The target is the single-stranded DNA-binding protein of Mycobacteriaceae.

Target sequence: MFETPITVVGNIVTNPFRQRVGDQEVIRFRMASNSRRRTPDGGWEPGNSLFVSVSCWGKLVTGVGASLGKGDAVIVVGQVYTSEYDDREGVRRSSVEVRATAVGPDLNRCVARIETLRQTGAPGAADAPEAAETDADADTDVPSDELGDTADPEALPLSA

Starting minibinder, the first template: GYEIVLEFAKEVVKKYPENLLLRAIYDEALPAAEKGSPEDLSWAEHLAKEFVEEYIEYIRARQ

All structures and binding effects here are computed predictions, not measurements.

Problem: What's the predicted effect of changing E to L at position 50 of the binder?

Solution: Likely a large loss in binding. In the template, E50 on helix 3 lies against target T14 and N15, hydrogen-bonds to the backbone and side chain of N15, and forms a salt bridge with target K70. Leucine's side chain can make none of these polar bonds, which probably explains why the mutant has no reliable modelled placement.

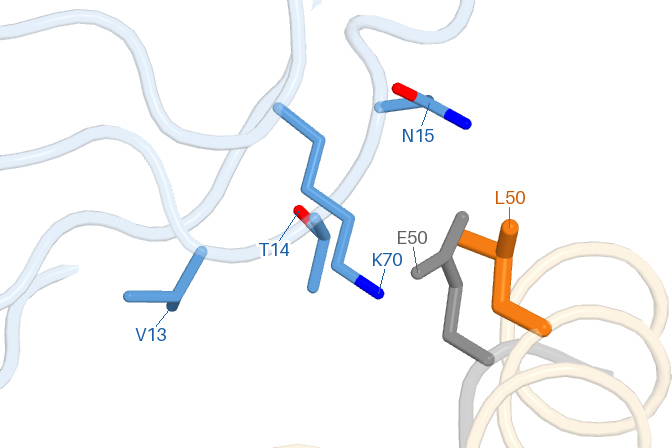
E to L at position 50, with the old side chain gray, the new one orange, and target V13, T14, N15 and K70 blue. These views use one predicted model apiece and draw its polar contacts as dashes; the description keeps to bonds found in a majority of the models.

Problem: Relative to the template, would L to Q at position 20, L to I at 47 and E to R at 50 be expected to raise or lower binding?

Solution: Lower it sharply, most likely. Binder L20 normally rests on target F51, and L47 on target T14, but this mutant cannot be placed with confidence. Arginine would bring a positive charge toward target K70, a plausible cause, though the other edits may contribute.

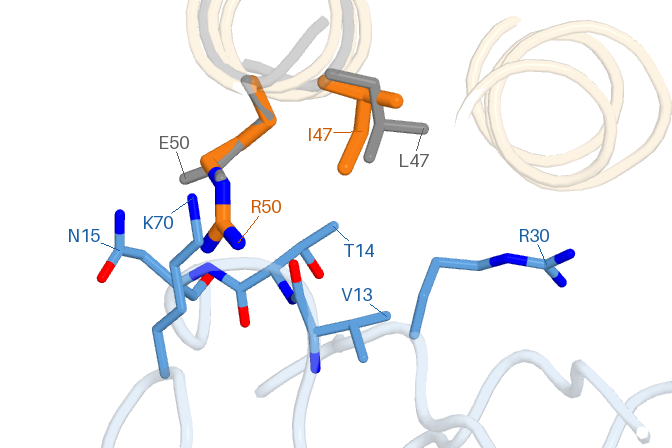
E to R at position 50 and L to I at 47, laid onto the template's pose near target T14, N15, R30 and K70.

Problem: If we introduce A to S at position 24, E to D at 28 and S to G at 42, should we expect the binder to improve?

Solution: Yes, improvement is expected, and this mutant becomes the template. On helix 2, the shorter D28 keeps the salt bridge to target R30 and the hydrogen bond to target S53 without sitting near the like charge of target E97. Binder S24 hydrogen-bonds to R30 and still meets target F51, while G42 largely gives up contact with target F17. Relief of repulsion may help, but no edit is tested alone.

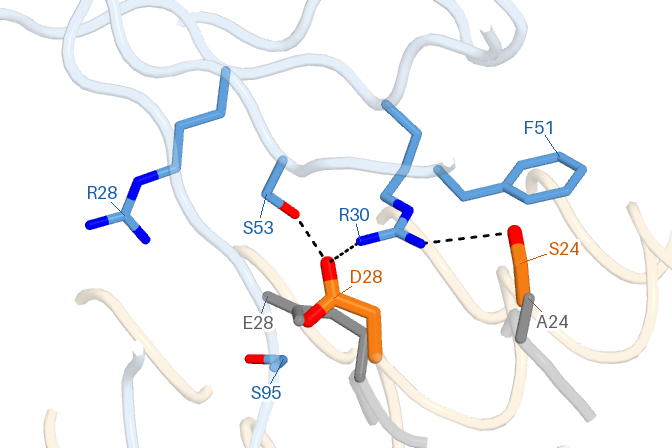
E to D at position 28 and A to S at 24, with target R30, F51 and S53.

Problem: What do D to V at position 27, W to Q at 43 and E to Y at 50 do to computed affinity?

Solution: They greatly reduce predicted affinity, leaving no dependable bound arrangement. The edits remove the acids that pair with target R93 and K70, along with the broad ring that lies against target F17, R28, F29 and R30. Any of these losses could matter.

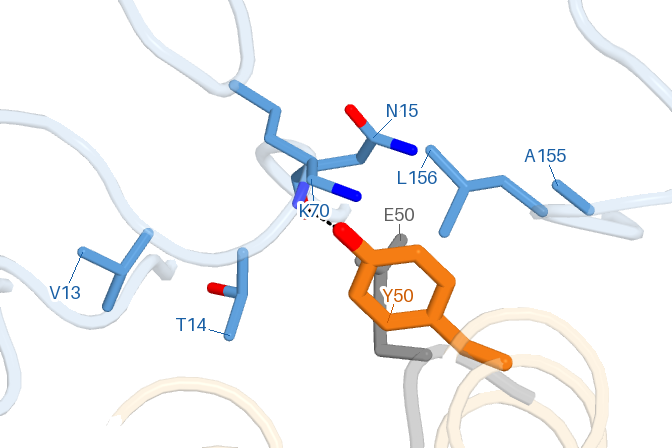
E to Y at position 50, with target V13, T14, N15 and K70.

Problem: Is a mutant with E to D at position 34, E to S at 50 and R to L at 60 expected to bind less or more avidly than the template?

Solution: Less avidly, by prediction. Binder S50 touches target T14 but no longer reaches N15 or K70. Binder D34 keeps the salt bridge to target R88 but sits near the negative target D87, and position 60 has no steady contact either way. Lost bonds and added repulsion may both count.

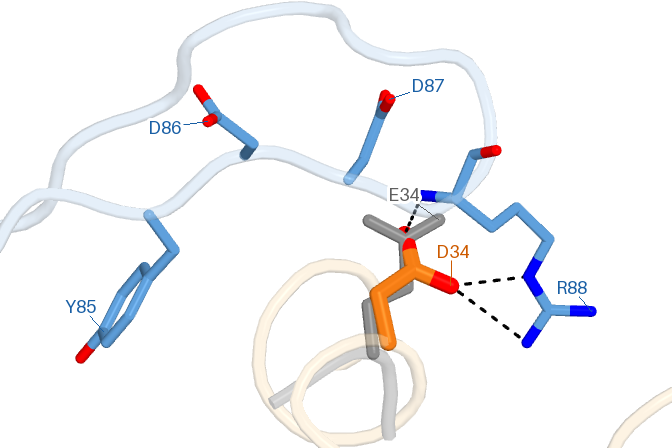
E to D at position 34, with target Y85, D87 and R88.

Problem: In what direction, if any, would P to Q at position 31 move predicted binding?

Solution: Upward, as modelled, and the edit joins the template. Glutamine keeps the contact with target Y85 and adds a hydrogen bond to target S95. It also restores the backbone NH that proline lacks, so a more regular helix 2 may be part of the benefit.

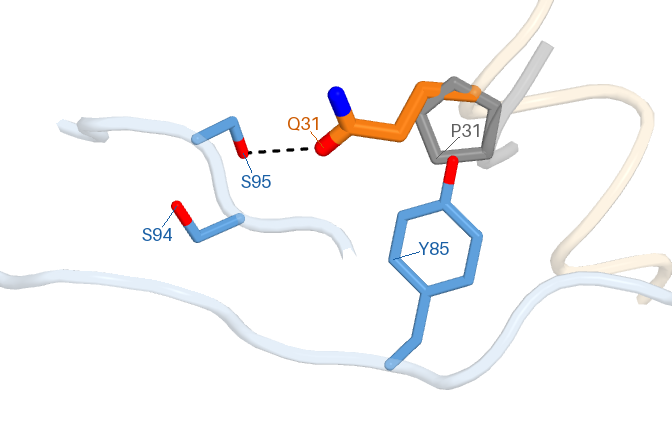
P to Q at position 31, with target Y85, S94 and S95.

Problem: What's the expected effect of K to Y at position 35?

Solution: Likely a large loss in binding. Binder K35, on helix 2, lies against target Y85, hydrogen-bonds to target S83 and forms a salt bridge with target E97. Tyrosine retains only the Y85 contact, and binder Q31 loses its bond to target S95. New polar contacts elsewhere do not compensate, suggesting that lysine's charged tip matters here.

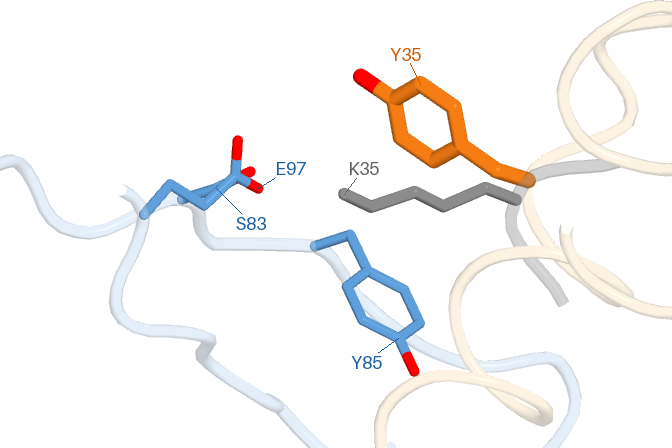
K to Y at position 35, with target S83, Y85 and E97.

Problem: Would S to E at position 24, H to I at 46 and E to H at 50 be predicted to raise or lower binding relative to the template?

Solution: Lower it greatly, most likely, with no convincing bound position. Binder H46 and E50 both hydrogen-bond to the backbone of target N15. Isoleucine's side chain cannot do so, and histidine at 50 offers target K70 no negative charge. The mutant also puts a charge beside target F51, so the causes cannot be separated.

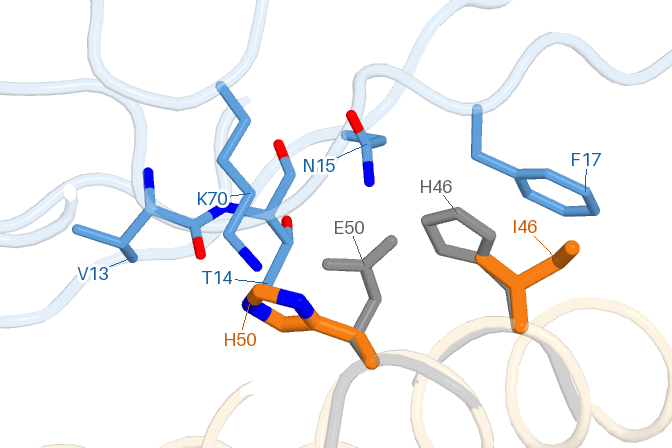
E to H at position 50 and H to I at 46, laid onto the template's pose near target N15, F17 and K70.

Problem: If we introduce L to K at position 21, D to N at 28 and E to K at 54, should we expect the binder to improve?

Solution: No, expect a decline. Binder K21 still touches target V13 and F51. Neutral N28 keeps the hydrogen bond to target S53 but loses the salt bridge to target R30, and K54 faces target K70 with a like charge. Binder E57 pairs with K70 instead, yet poorer charge matching remains a reasonable explanation.

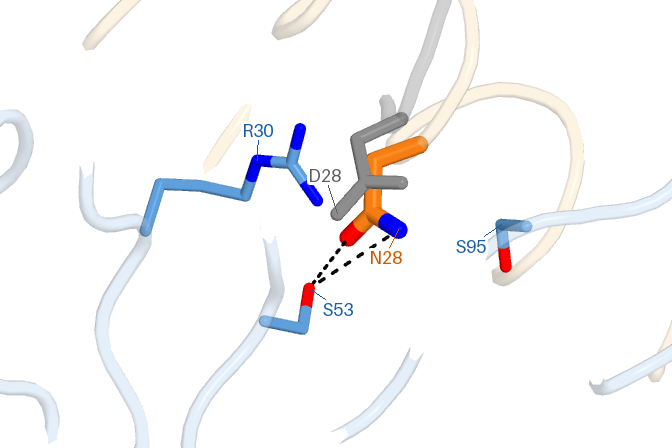
D to N at position 28, with target R30, S53 and S95.

Problem: What do D to F at position 28, D to F at 40 and E to L at 54 do to predicted affinity?

Solution: They reduce computed affinity steeply. Binder F28 spreads over target R30, S53, S95 and E97 but loses aspartate's polar bonds. Binder L54 gives up the salt bridge to target K70, while position 40 only grazes target R28 before and after. Nonpolar bulk seems a poor substitute for charge pairing.

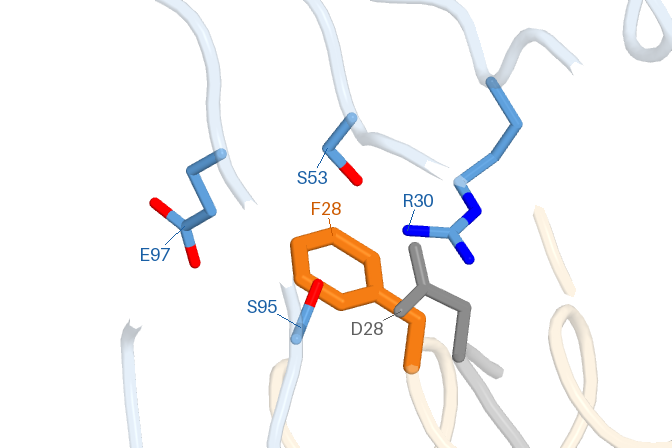
D to F at position 28, with target R30, S53, S95 and E97.

Problem: With L to F at position 21, E to Q at 34 and E to R at 50, is the mutant expected to bind less or more avidly?

Solution: Far less avidly, by prediction, and its placement is uncertain. In the template, L21 meets target V13 and F51, and E34 lies along target Y85, D87 and R88. Either patch could be disturbed, but reversing the charge opposite target K70 is a strong suspect, since replacing E50 alone is already costly.

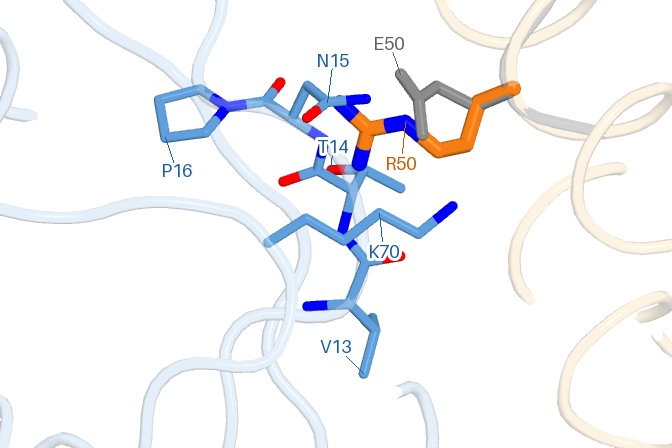
E to R at position 50, laid onto the template's pose near target T14, N15 and K70.

Problem: In what direction, if any, would S to K at position 24, E to L at 34 and D to M at 40 move predicted binding?

Solution: Downward, as modelled. Binder L34 stays against target Y85 and D87 but loses target R88, including the hydrogen bond to its backbone. Binder K24 still meets target F51, M40 merely brushes target R28, and W43 slips off target R30. The lost loop contact may contribute, though it is not isolated.

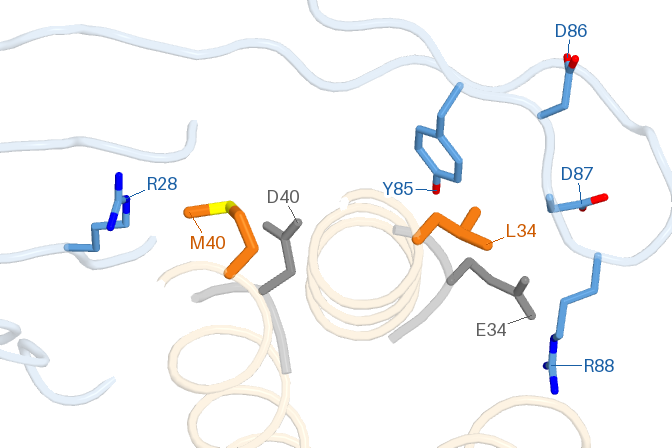
E to L at position 34 and D to M at 40, with target R28, Y85, D87 and R88.

Problem: What's the predicted effect of K to R at position 35, W to N at 43 and E to Q at 50?

Solution: Likely a large loss in binding. Binder R35 leaves lysine's partners and approaches the positive target R28. The small N43 reaches only target F17, and Q50 keeps the bond to the backbone of target N15 but loses those to its side chain and to K70. Even chemically similar replacements can apparently miss the original contacts.

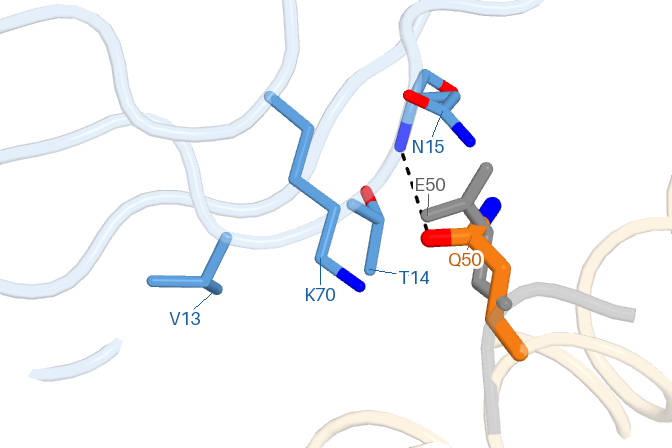
E to Q at position 50, with target T14, N15 and K70.

Problem: Relative to the template, would D to L at position 28, W to H at 43 and E to L at 50 be expected to raise or lower binding?

Solution: Lower it sharply, most likely, with no trustworthy bound structure. The leucines cannot form salt bridges with target R30 and K70, and histidine offers the strands around target F17 less surface than tryptophan. Leucine at 50 is damaging alone, so the cost of the other edits is unclear.

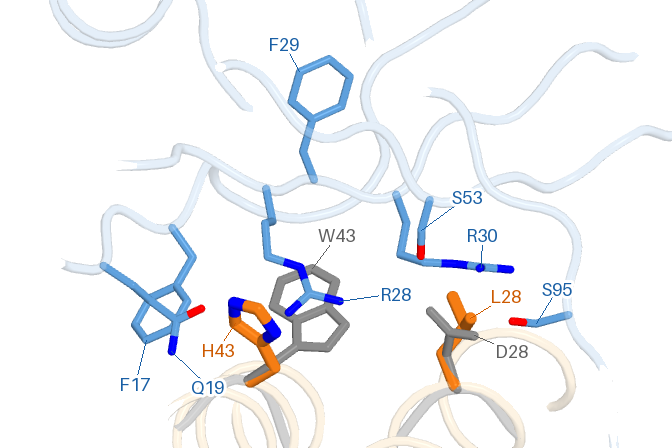
W to H at position 43 and D to L at 28, laid onto the template's pose near target F17, R28, R30 and S53.

Problem: If we introduce Q to N at position 31, should we expect the binder to improve?

Solution: No, expect no meaningful change, and the template keeps Q31. Asparagine still meets target Y85 and hydrogen-bonds to target E97 in place of S95, while other contacts come and go. Either amide seems acceptable, consistent with the earlier gain coming partly from removing proline.

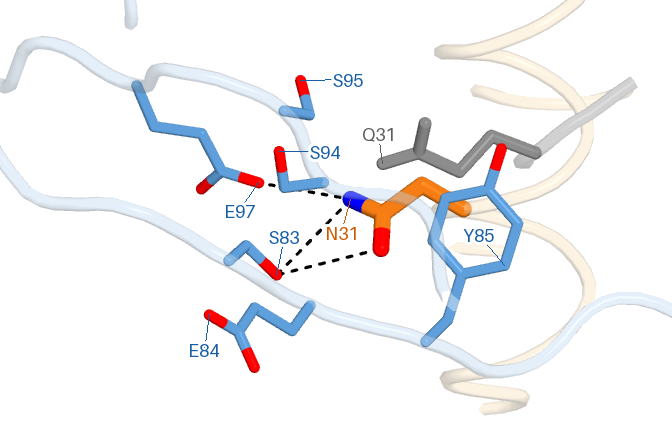
Q to N at position 31, with target Y85, S95 and E97.

Problem: What do D to Y at position 27, L to E at 30 and A to S at 32 do to computed affinity?

Solution: They raise predicted affinity, and all enter the template. None of these helix 2 positions has a steady target contact just beforehand. Afterward, binder E30 forms a salt bridge with target R93, while Y27 and S32 remain unengaged. Binder L47 also meets target R30, although the hydrogen bonds to target S83 and S95 disappear. The new charge pair is a plausible, unproven source of the gain.

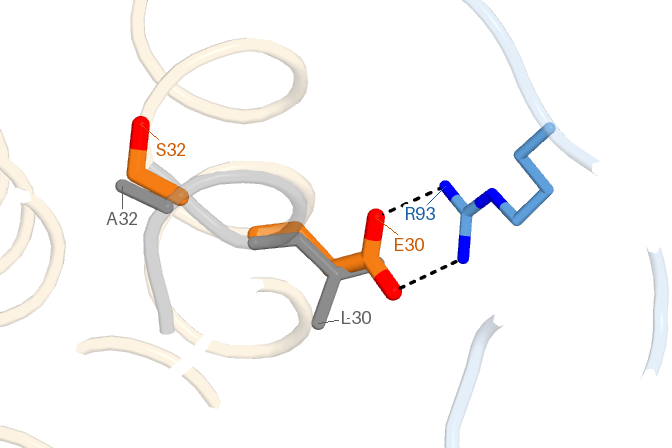
L to E at position 30 and A to S at 32, with target R93.

Problem: Is the mutant with S to V at position 24 expected to bind less or more avidly than the template?

Solution: Far less avidly, by prediction. Valine touches target F51 just as serine does, so the local contacts do not explain the drop. Elsewhere, binder E34 loses its hydrogen bond to target R88, and L47 leaves target R30. Branching close to the backbone may shift how helix 2 sits.

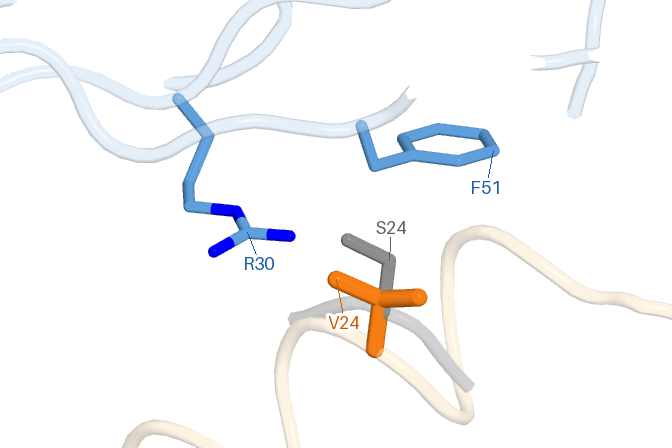
S to V at position 24, with target R30 and F51.

The best design overall carries S24, Y27, D28, E30, Q31, S32 and G42, and is predicted to bind far better than the start.

Final sequence: GYEIVLEFAKEVVKKYPENLLLRSIYYDAEQSAEKGSPEDLGWAEHLAKEFVEEYIEYIRARQ

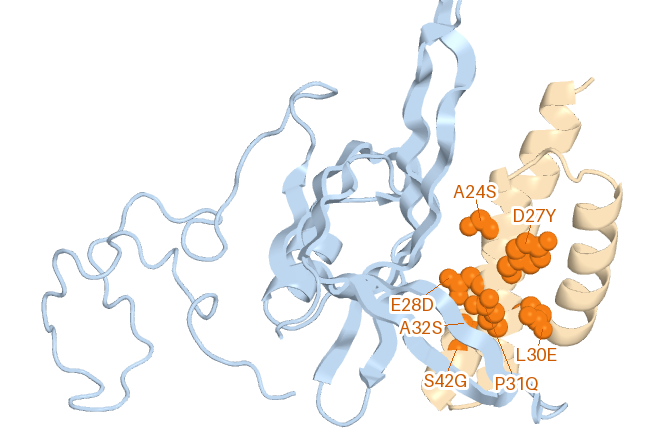
The final complex, with the target pale blue, the binder pale orange and side chains that differ from the start as orange spheres.

The predictions favor a binder that matches this target's charges. The clearest cases, each isolated by a single edit, are glutamate at 50 for target N15 and K70, and lysine at 35 for target Y85 and E97. Combined edits support aspartate at 28 for target R30 and S53, and glutamates at 30, 34 and 54 for target R93, R88 and K70, respectively.

Around these charges, the favored design keeps the broad W43 across target F17 and R28 to R30, H46 against target N15, and leucines at 20 and 21 on target F51. Serine suits position 24, and either amide suits 31. The predictions argue against replacing E50, exchanging paired acids for neutral or positive residues, shrinking W43, or placing valine at 24, proline at 31 or tyrosine at 35.